Designing a nanobody against a Geomonas DUF4160 protein

The target was a DUF4160 domain-containing protein from Geomonas, or possibly one domain of it, with the sequence: MPIISMFFGVIVYMFSHEEKGPSPPHVHAAYGDDYAIFSIQDGVLLEGKLPENKQILVQAWIEIHKEDLQADWCLAVSGQTPLPIKPLD

The starting binder was a nanobody (VHH) of 117 residues: QVQLQESGGGLVQAGGSLRLSCKASGIISSIDAITWYRQAPGKERELVALIDTNGYTNTVDSVKGRFTISRDNVQNTVYLEMNNLKPEDTAVYYCNAHDPREMKSYWGQGTQVTVSS

Predicted structure:
Amino acid sequence: MPIISMFFGVIVYMFSHEEKGPSPPHVHAAYGDDYAIFSIQDGVLLEGKLPENKQILVQAWIEIHKEDLQADWCLAVSGQTPLPIKPLD
Amino acid sequence: QVQLQESGGGLVQAGGSLRLSCKASGIISSIDAITWYRQAPGKERELVALIDTNGYTNTVDSVKGRFTISRDNVQNTVYLEMNNLKPEDTAVYYCNAHDPREMKSYWGQGTQVTVSS
């Protein structure tokens, strides 16, 4: 599973293929021992948690790069490797 | 069920070099990334560098150009090459294995790096 970005100690992942049932387009984020899943469409926290300040950063990053994230999601569901996306700076 | 062992720390003068090793053992098939963190006294643990299973690498800006992360898949070992070391690099360095599907990670015991001026 590729890492697609890293910023302010947060690591963002996207799974490149899924055999499970339907799910909204999403990314995984990790900060230390904290893990969370965010919707690409609206940035909503779907599962898990991050520290509040890190969650805000991930949600802002998702909004900024939504089109690139949607394109990466299309790659991932077709079994291809998502491309890295510019980190939040 | 992953076990990580760091090695290679020590005392070095500013401008010097060290190579840290992180050897992984156990059930590593679900691990997507190996990451180096460091923790200086009185500070929070901070991310330094990462390498994933596809060979993607990244380092934080404060060490970019000085630290390089690499992997030896035969020995299941990740290396952090640290060059042009500065006193502010002094910390305990930890490796971490991320398992994002299980939403958990595994930590090594840490190795001390001390950079004297």

The site combined the target's N-terminal segment, including Met1 and Ile3, with strands bearing Met6, Ile11, Tyr13 and Tyr35, and loops bearing Phe15 and Asp33. The nanobody's CDR2 lay against the hydrophobic side chains of Ile3, Met6 and Ile11. Its CDR3 covered the aromatic residues and, with framework Trp107, made hydrogen bonds to the target's Asp33. Residues are numbered sequentially along each chain, without an antibody numbering scheme.

All structures and outcomes here came from a model's predictions, and none was measured in a laboratory. Each round started from the best design so far and was compared with it.

Round 1. H98N, in CDR3, ranked about the same as the starting design. The histidine had rested against the target's Ile11 and hydrogen-bonded to its Tyr35. Asparagine, smaller but still polar, kept that bond and added one to the target's Tyr13, while the binder's Leu47 took up contact with Ile11. The trade of packing for hydrogen bonding apparently came out even, and His98 stayed.

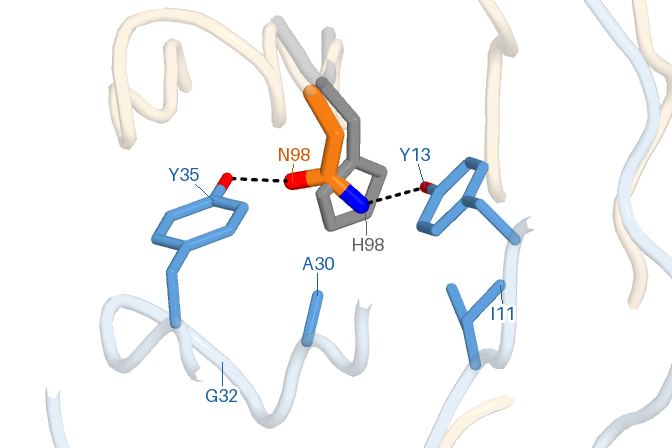
H98N near the target's Ile11, Tyr13 and Tyr35, with the old side chain gray, the new one orange and target residues blue, as in every close-up. Each close-up shows one of several predicted models, with close polar atoms joined by dashes; the text goes by what most predictions agree on, which may be fewer bonds.

Round 2. L50F, in CDR2, made binding less likely, by the model. Leucine had sat against the target's Ile3, Met6 and Ile11, and with phenylalanine the complex could not be placed reliably. A hydrophobic patch might seem to invite an aromatic ring, but this one probably lacked room for so large and rigid a group. The change was dropped.

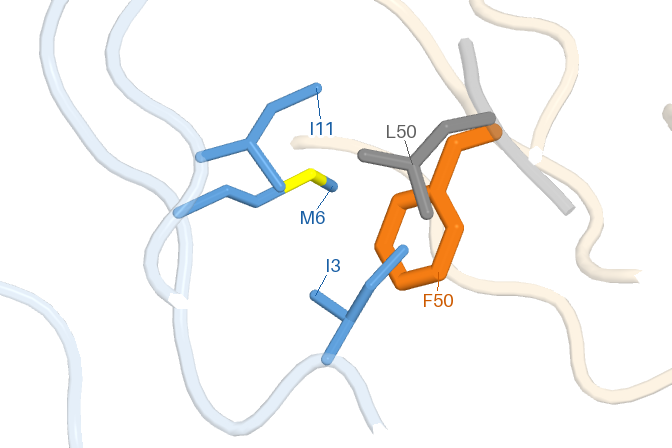
L50F beside the target's Ile3, Met6 and Ile11.

Round 3. With R101N, in CDR3, the design ranked lower. Arginine had lain against the target's Phe15, and its long chain and flat, charged tip are well suited to an aromatic face. Asparagine has neither the reach nor the charge, which may explain why the model found no dependable arrangement for the variant. Arg101 was kept.

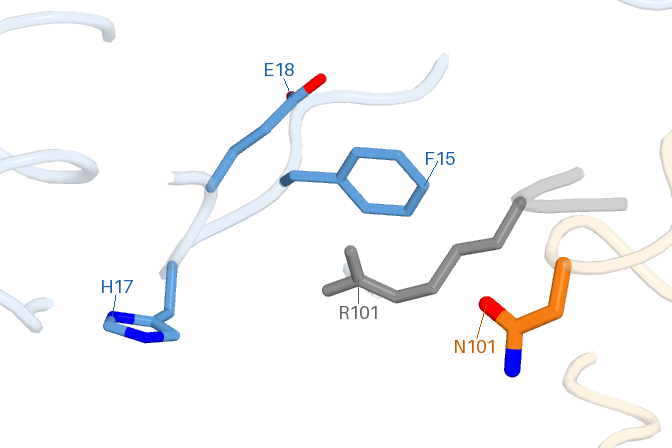
R101N with the target's Phe15, His17 and Glu18.

Round 4. D52N, in CDR2, also ranked lower. The aspartate had touched the target's Ile3 and hydrogen-bonded to its backbone, whereas the variant's position on the target was uncertain. Asparagine is almost the same size, so crowding is an unlikely cause. A charged carboxylate is a stronger hydrogen-bond acceptor than a neutral amide, and that may have mattered here. Asp52 remained.

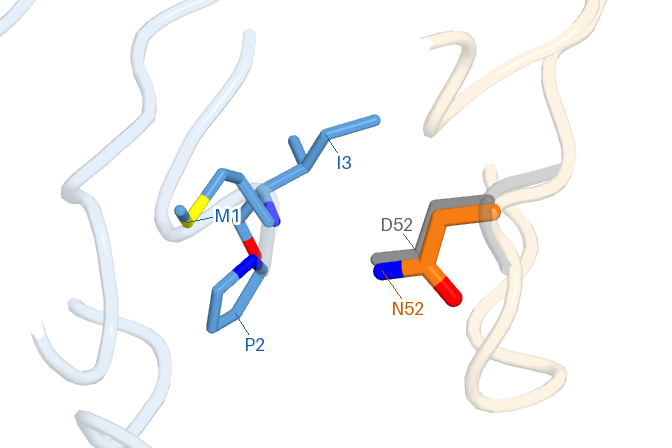
D52N next to the target's Met1, Pro2 and Ile3.

Round 5. S105K, in CDR3, gave a design the model judged less likely to bind. Serine had hydrogen-bonded to the target's Asp33. Lysine could in principle form a salt bridge there, yet no trustworthy complex emerged. The position seemed to need a short polar group, since complementary charge helps little when a side chain is too long for the space. The serine was retained.

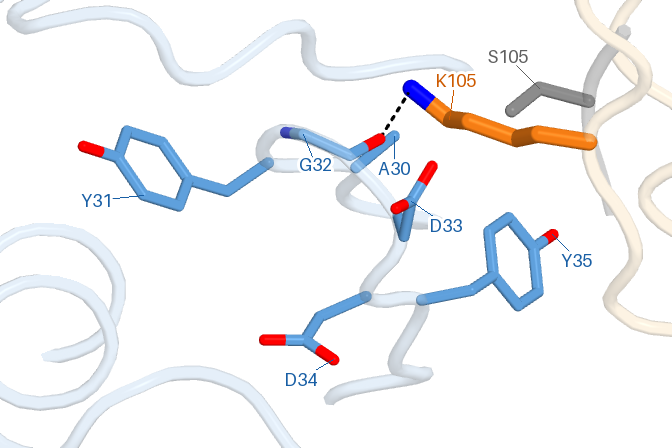
S105K beside the target's stretch from Ala30 to Tyr35, including Asp33.

Round 6. The CDR2 change D52Y ranked below the best design so far. As in round 4, the aspartate that bonded to the backbone of the target's Ile3 was gone, and the model could not settle on a placement. Tyrosine added bulk, but since the much smaller asparagine had also ranked lower, loss of the carboxylate was the simpler explanation. The change was discarded.

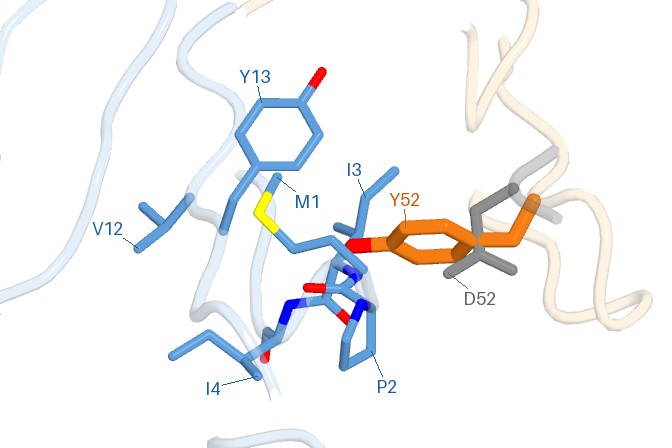
D52Y laid onto the earlier design's pose, near the target's Met1 to Ile4, Val12 and Tyr13.

Round 7. N58F, in CDR2, lowered the ranking. Asparagine had touched the target's Met6. Although aromatic rings often pair well with methionine, this variant had no reliably predicted binding geometry. The position may have preferred a compact, polar side chain, and the starting design remained the best so far.

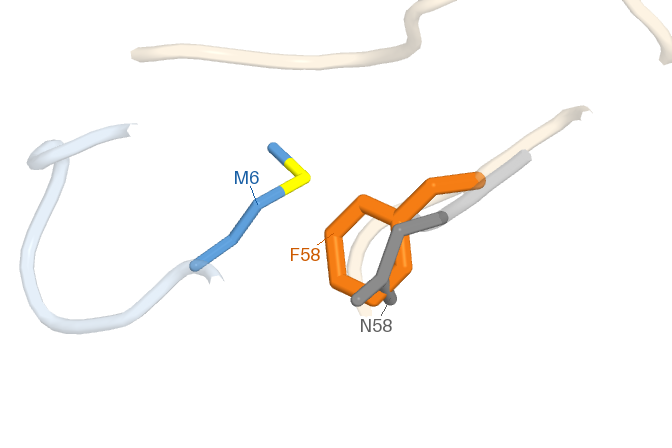
N58F beside the target's Met6.

Round 8. R101E, in CDR3, was less likely to bind, by the model. The arginine that had covered the target's Phe15 gave way to a shorter residue of opposite charge, and the predicted complex again became uncertain. Together with round 3, this suggested that arginine's length, its positive charge or both were useful near a target loop that also carries Glu18 and Glu19. Arg101 stayed.

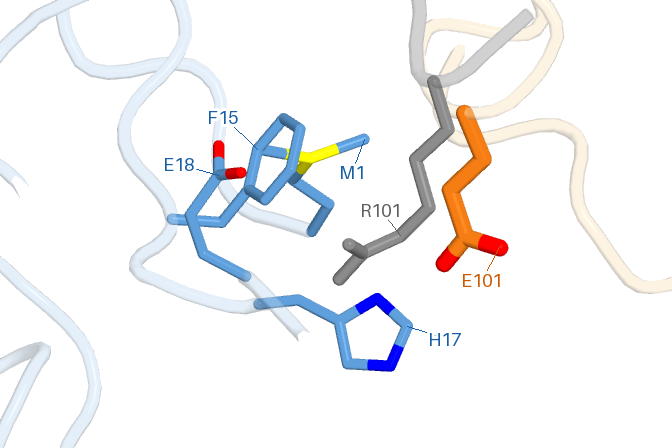
R101E with the target's Met1, Phe15, His17 and Glu18.

Round 9. L50S, in CDR2, ranked higher and became the best design so far. Where leucine had touched the target's Ile3, Met6 and Ile11, serine touched only Met6, and the nanobody shifted. The binder's Asp32 reached the target's Ile3, and framework Tyr37 bonded to the backbone of the target's Gly32. The binder's Leu47 exchanged Met6 for Phe8, while its Tyr56 left Ile3 and Pro84. Read alongside L50F, the result suggested that less bulk at position 50 let the whole face settle more favorably.

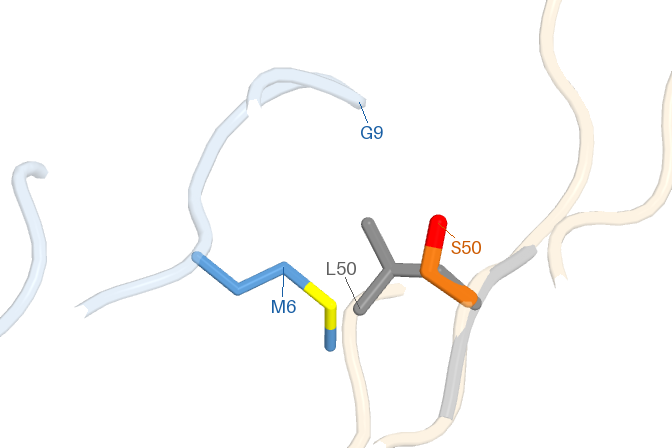
L50S near the target's Met6 and Gly9, with the earlier binder laid onto the variant's pose.

Round 10. D32S, in CDR1, ranked lower than the Ser50 design and was set aside. Aspartate had touched the target's Ile3, whereas serine touched Met1. Elsewhere, the binder's Ser50 lost the target's Met6, and its His98 lost a hydrogen bond to the backbone of the target's Gly32. Asp32 may therefore have helped to position the other loops, although the contacts did not show how.

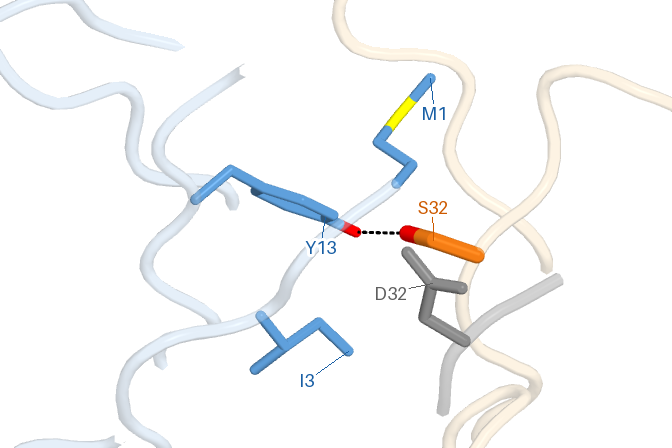
D32S among the target's Met1, Ile3 and Tyr13.

Round 11. By the model, the CDR3 change N96Q made binding less likely. Asparagine had only grazed the target's Gly32, and the longer glutamine hydrogen-bonded to that residue's backbone. The nanobody moved, however, losing the bond from its own Tyr37 to the same glycine and its contacts from Asp32 and Leu47 to the target's Ile3 and Phe8. New packing against the target's Met6, Ile11 and Tyr13 apparently did not compensate. A new hydrogen bond has to be weighed against what it displaces, and Asn96 was kept.

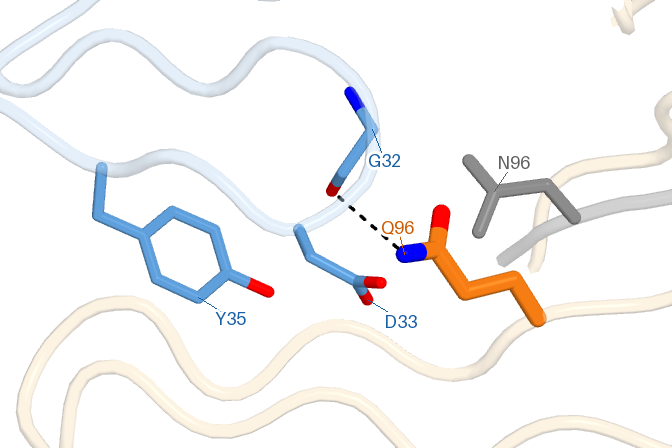
N96Q near the target's Gly32, Asp33 and Tyr35.

Round 12. Y56F, in CDR2, left the ranking essentially unchanged. Tyrosine had rested on the target's Met6 and Pro87, and phenylalanine kept only the Met6 contact. Since the two side chains differ by a hydroxyl, that group seemed to contribute little in this arrangement. The best design so far kept Tyr56.

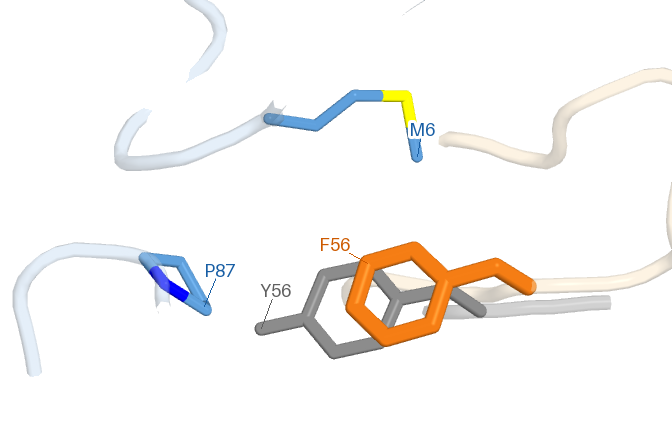
Y56F beside the target's Met6 and Pro87.

Round 13. N58D, in CDR2, raised the ranking and was carried forward with Ser50. Both asparagine and aspartate touched the target's Phe7 and hydrogen-bonded to the backbone of its Phe8, so the contacts alone did not explain the gain. The carboxylate may have been a better acceptor for a backbone amide. That reading would also fit round 7, in which phenylalanine brought bulk and no polar group.

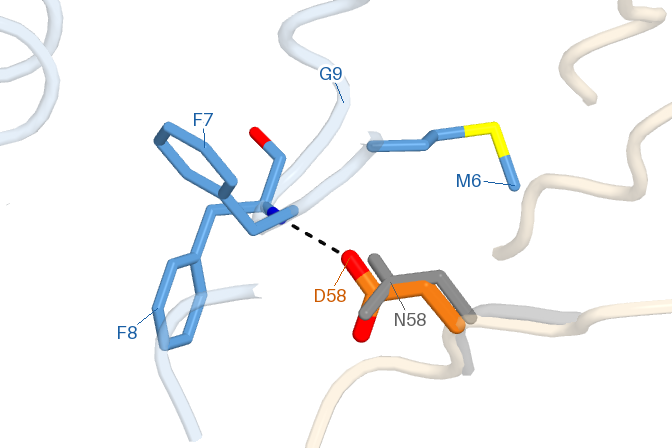
N58D alongside the target's Met6, Phe7, Phe8 and Gly9.

Round 14. S105G, in CDR3, ranked lower. Serine had bonded through its side chain to the backbone of the target's Gly32, and through its own backbone to the target's Tyr35. Glycine kept only the latter bond and probably made the loop more flexible. With both lysine and glycine ranking lower, a small hydroxyl-bearing residue appeared to suit this position, and Ser105 stayed.

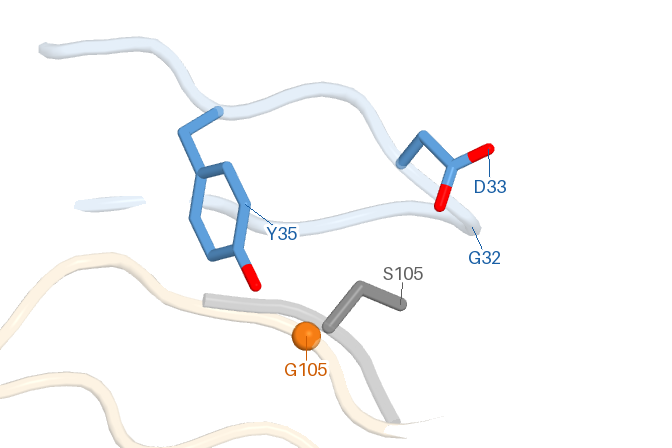
S105G near the target's Gly32, Asp33 and Tyr35.

Round 15. S50T/P100V, in CDR2 and CDR3, was more likely to bind, by the model, and became the best design so far. Serine had touched the target's Met6, whereas threonine, still small but with an added methyl group, touched Ile3 and Ile11. Valine kept proline's contacts with the target's Tyr13 and Phe15 and extended them to His28 and Tyr35. As the nanobody shifted, its Asp32 moved from Ile3 to Phe15, its Ala33 moved from Ile11 to Tyr13, and its Leu47 regained Met6, while its Tyr37 lost the bond to Gly32. Both branched side chains plausibly fitted their hydrophobic surroundings better, but neither was tried alone, so the credit could not be divided.

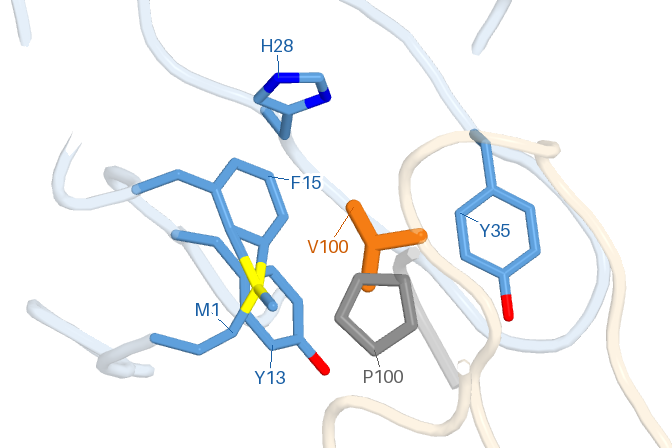
P100V among the target's Met1, Tyr13, Phe15, His28 and Tyr35.

Round 16. The CDR2 pair D52I/T59F ranked lower and was not kept. Aspartate had touched the target's Pro2 and Ile3 and bonded to the Ile3 backbone. Isoleucine packed against Ile3 and Met6 but could not make that bond. At binder position 59, threonine had just brushed the target's Met6, and phenylalanine found no consistent partner. The nanobody shifted, gaining contacts with the target's Phe8 and Ile11 but losing those from its Asp32 and Ala33 to Phe15 and Tyr13. Loss of the carboxylate would fit rounds 4 and 6, though either change could have been responsible.

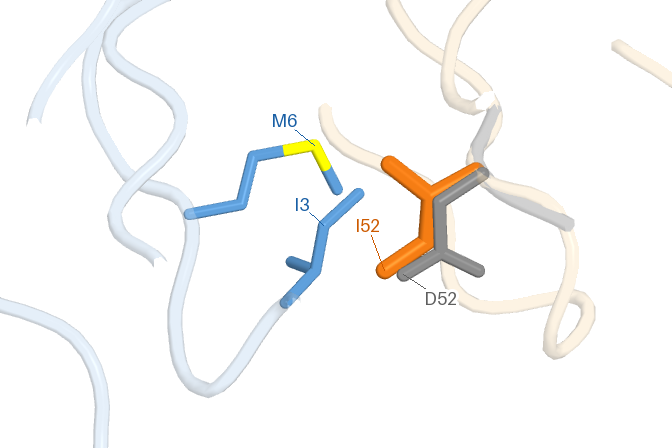
D52I near the target's Ile3 and Met6, with the earlier binder laid onto the variant's pose.

Round 17. With A33S, in CDR1, the design ranked higher, and the change was kept. Alanine had rested against the target's Tyr13. Serine preserved that contact and added a hydrogen bond to the same tyrosine. The likely benefit was a polar partner for the tyrosine hydroxyl, obtained with very little extra bulk.

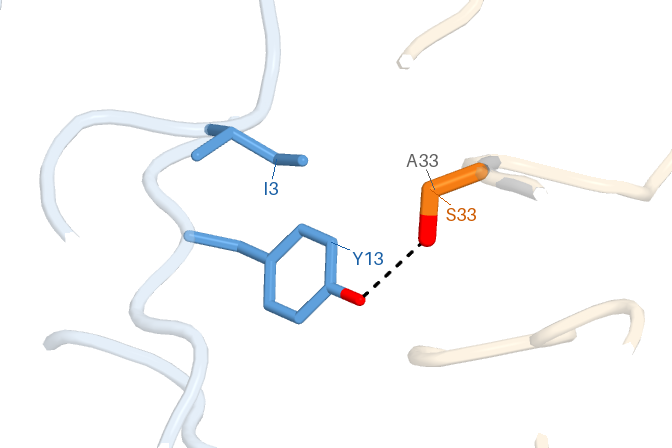
A33S beside the target's Ile3 and Tyr13.

The best design overall came from round 17 and differed from the start by A33S/L50T/N58D/P100V. It ranked far higher than the starting nanobody, and its interface was predicted with confidence. Its sequence was: QVQLQESGGGLVQAGGSLRLSCKASGIISSIDSITWYRQAPGKERELVATIDTNGYTDTVDSVKGRFTISRDNVQNTVYLEMNNLKPEDTAVYYCNAHDVREMKSYWGQGTQVTVSS

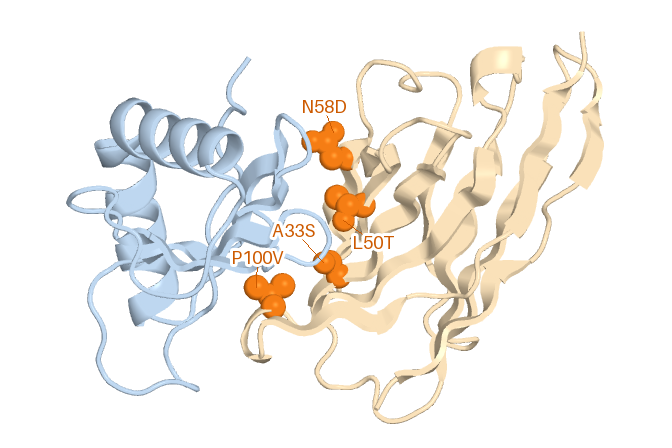
The whole final complex, with the target pale blue, the binder pale orange and the side chains that differ from the start as orange spheres.

On the target's hydrophobic patch of Ile3, Met6 and Ile11, the predictions favored a small residue at binder position 50, finally threonine, with Leu47 and Tyr56 packing nearby. They favored Asp52 for bonding to the backbone of the target's Ile3, and aspartate at binder position 58, which ended up against Met6. Around the target's Tyr13, Phe15, His28 and Tyr35, the preferred binder had a compact, hydrophobic Val100, adopted together with Thr50, and small or polar hydrogen-bond partners for the tyrosines in Ser33 and His98. The binder's Asp32 and Arg101 lay against Phe15, with the arginine also forming a salt bridge to the target's Glu19.

The target's Asp33 was held by hydrogen bonds from the binder's Ser105 and Trp107 and a salt bridge from its Arg45, while the binder's Met103 covered Tyr35 and its neighbors. The predictions disfavored phenylalanine at binder positions 50 and 58, serine at 32, a longer amide at 96, and every tested replacement of Asp52, Arg101 or Ser105. Overall, they favored modest side chains that fitted closely and preserved hydrogen bonds to the target's backbone.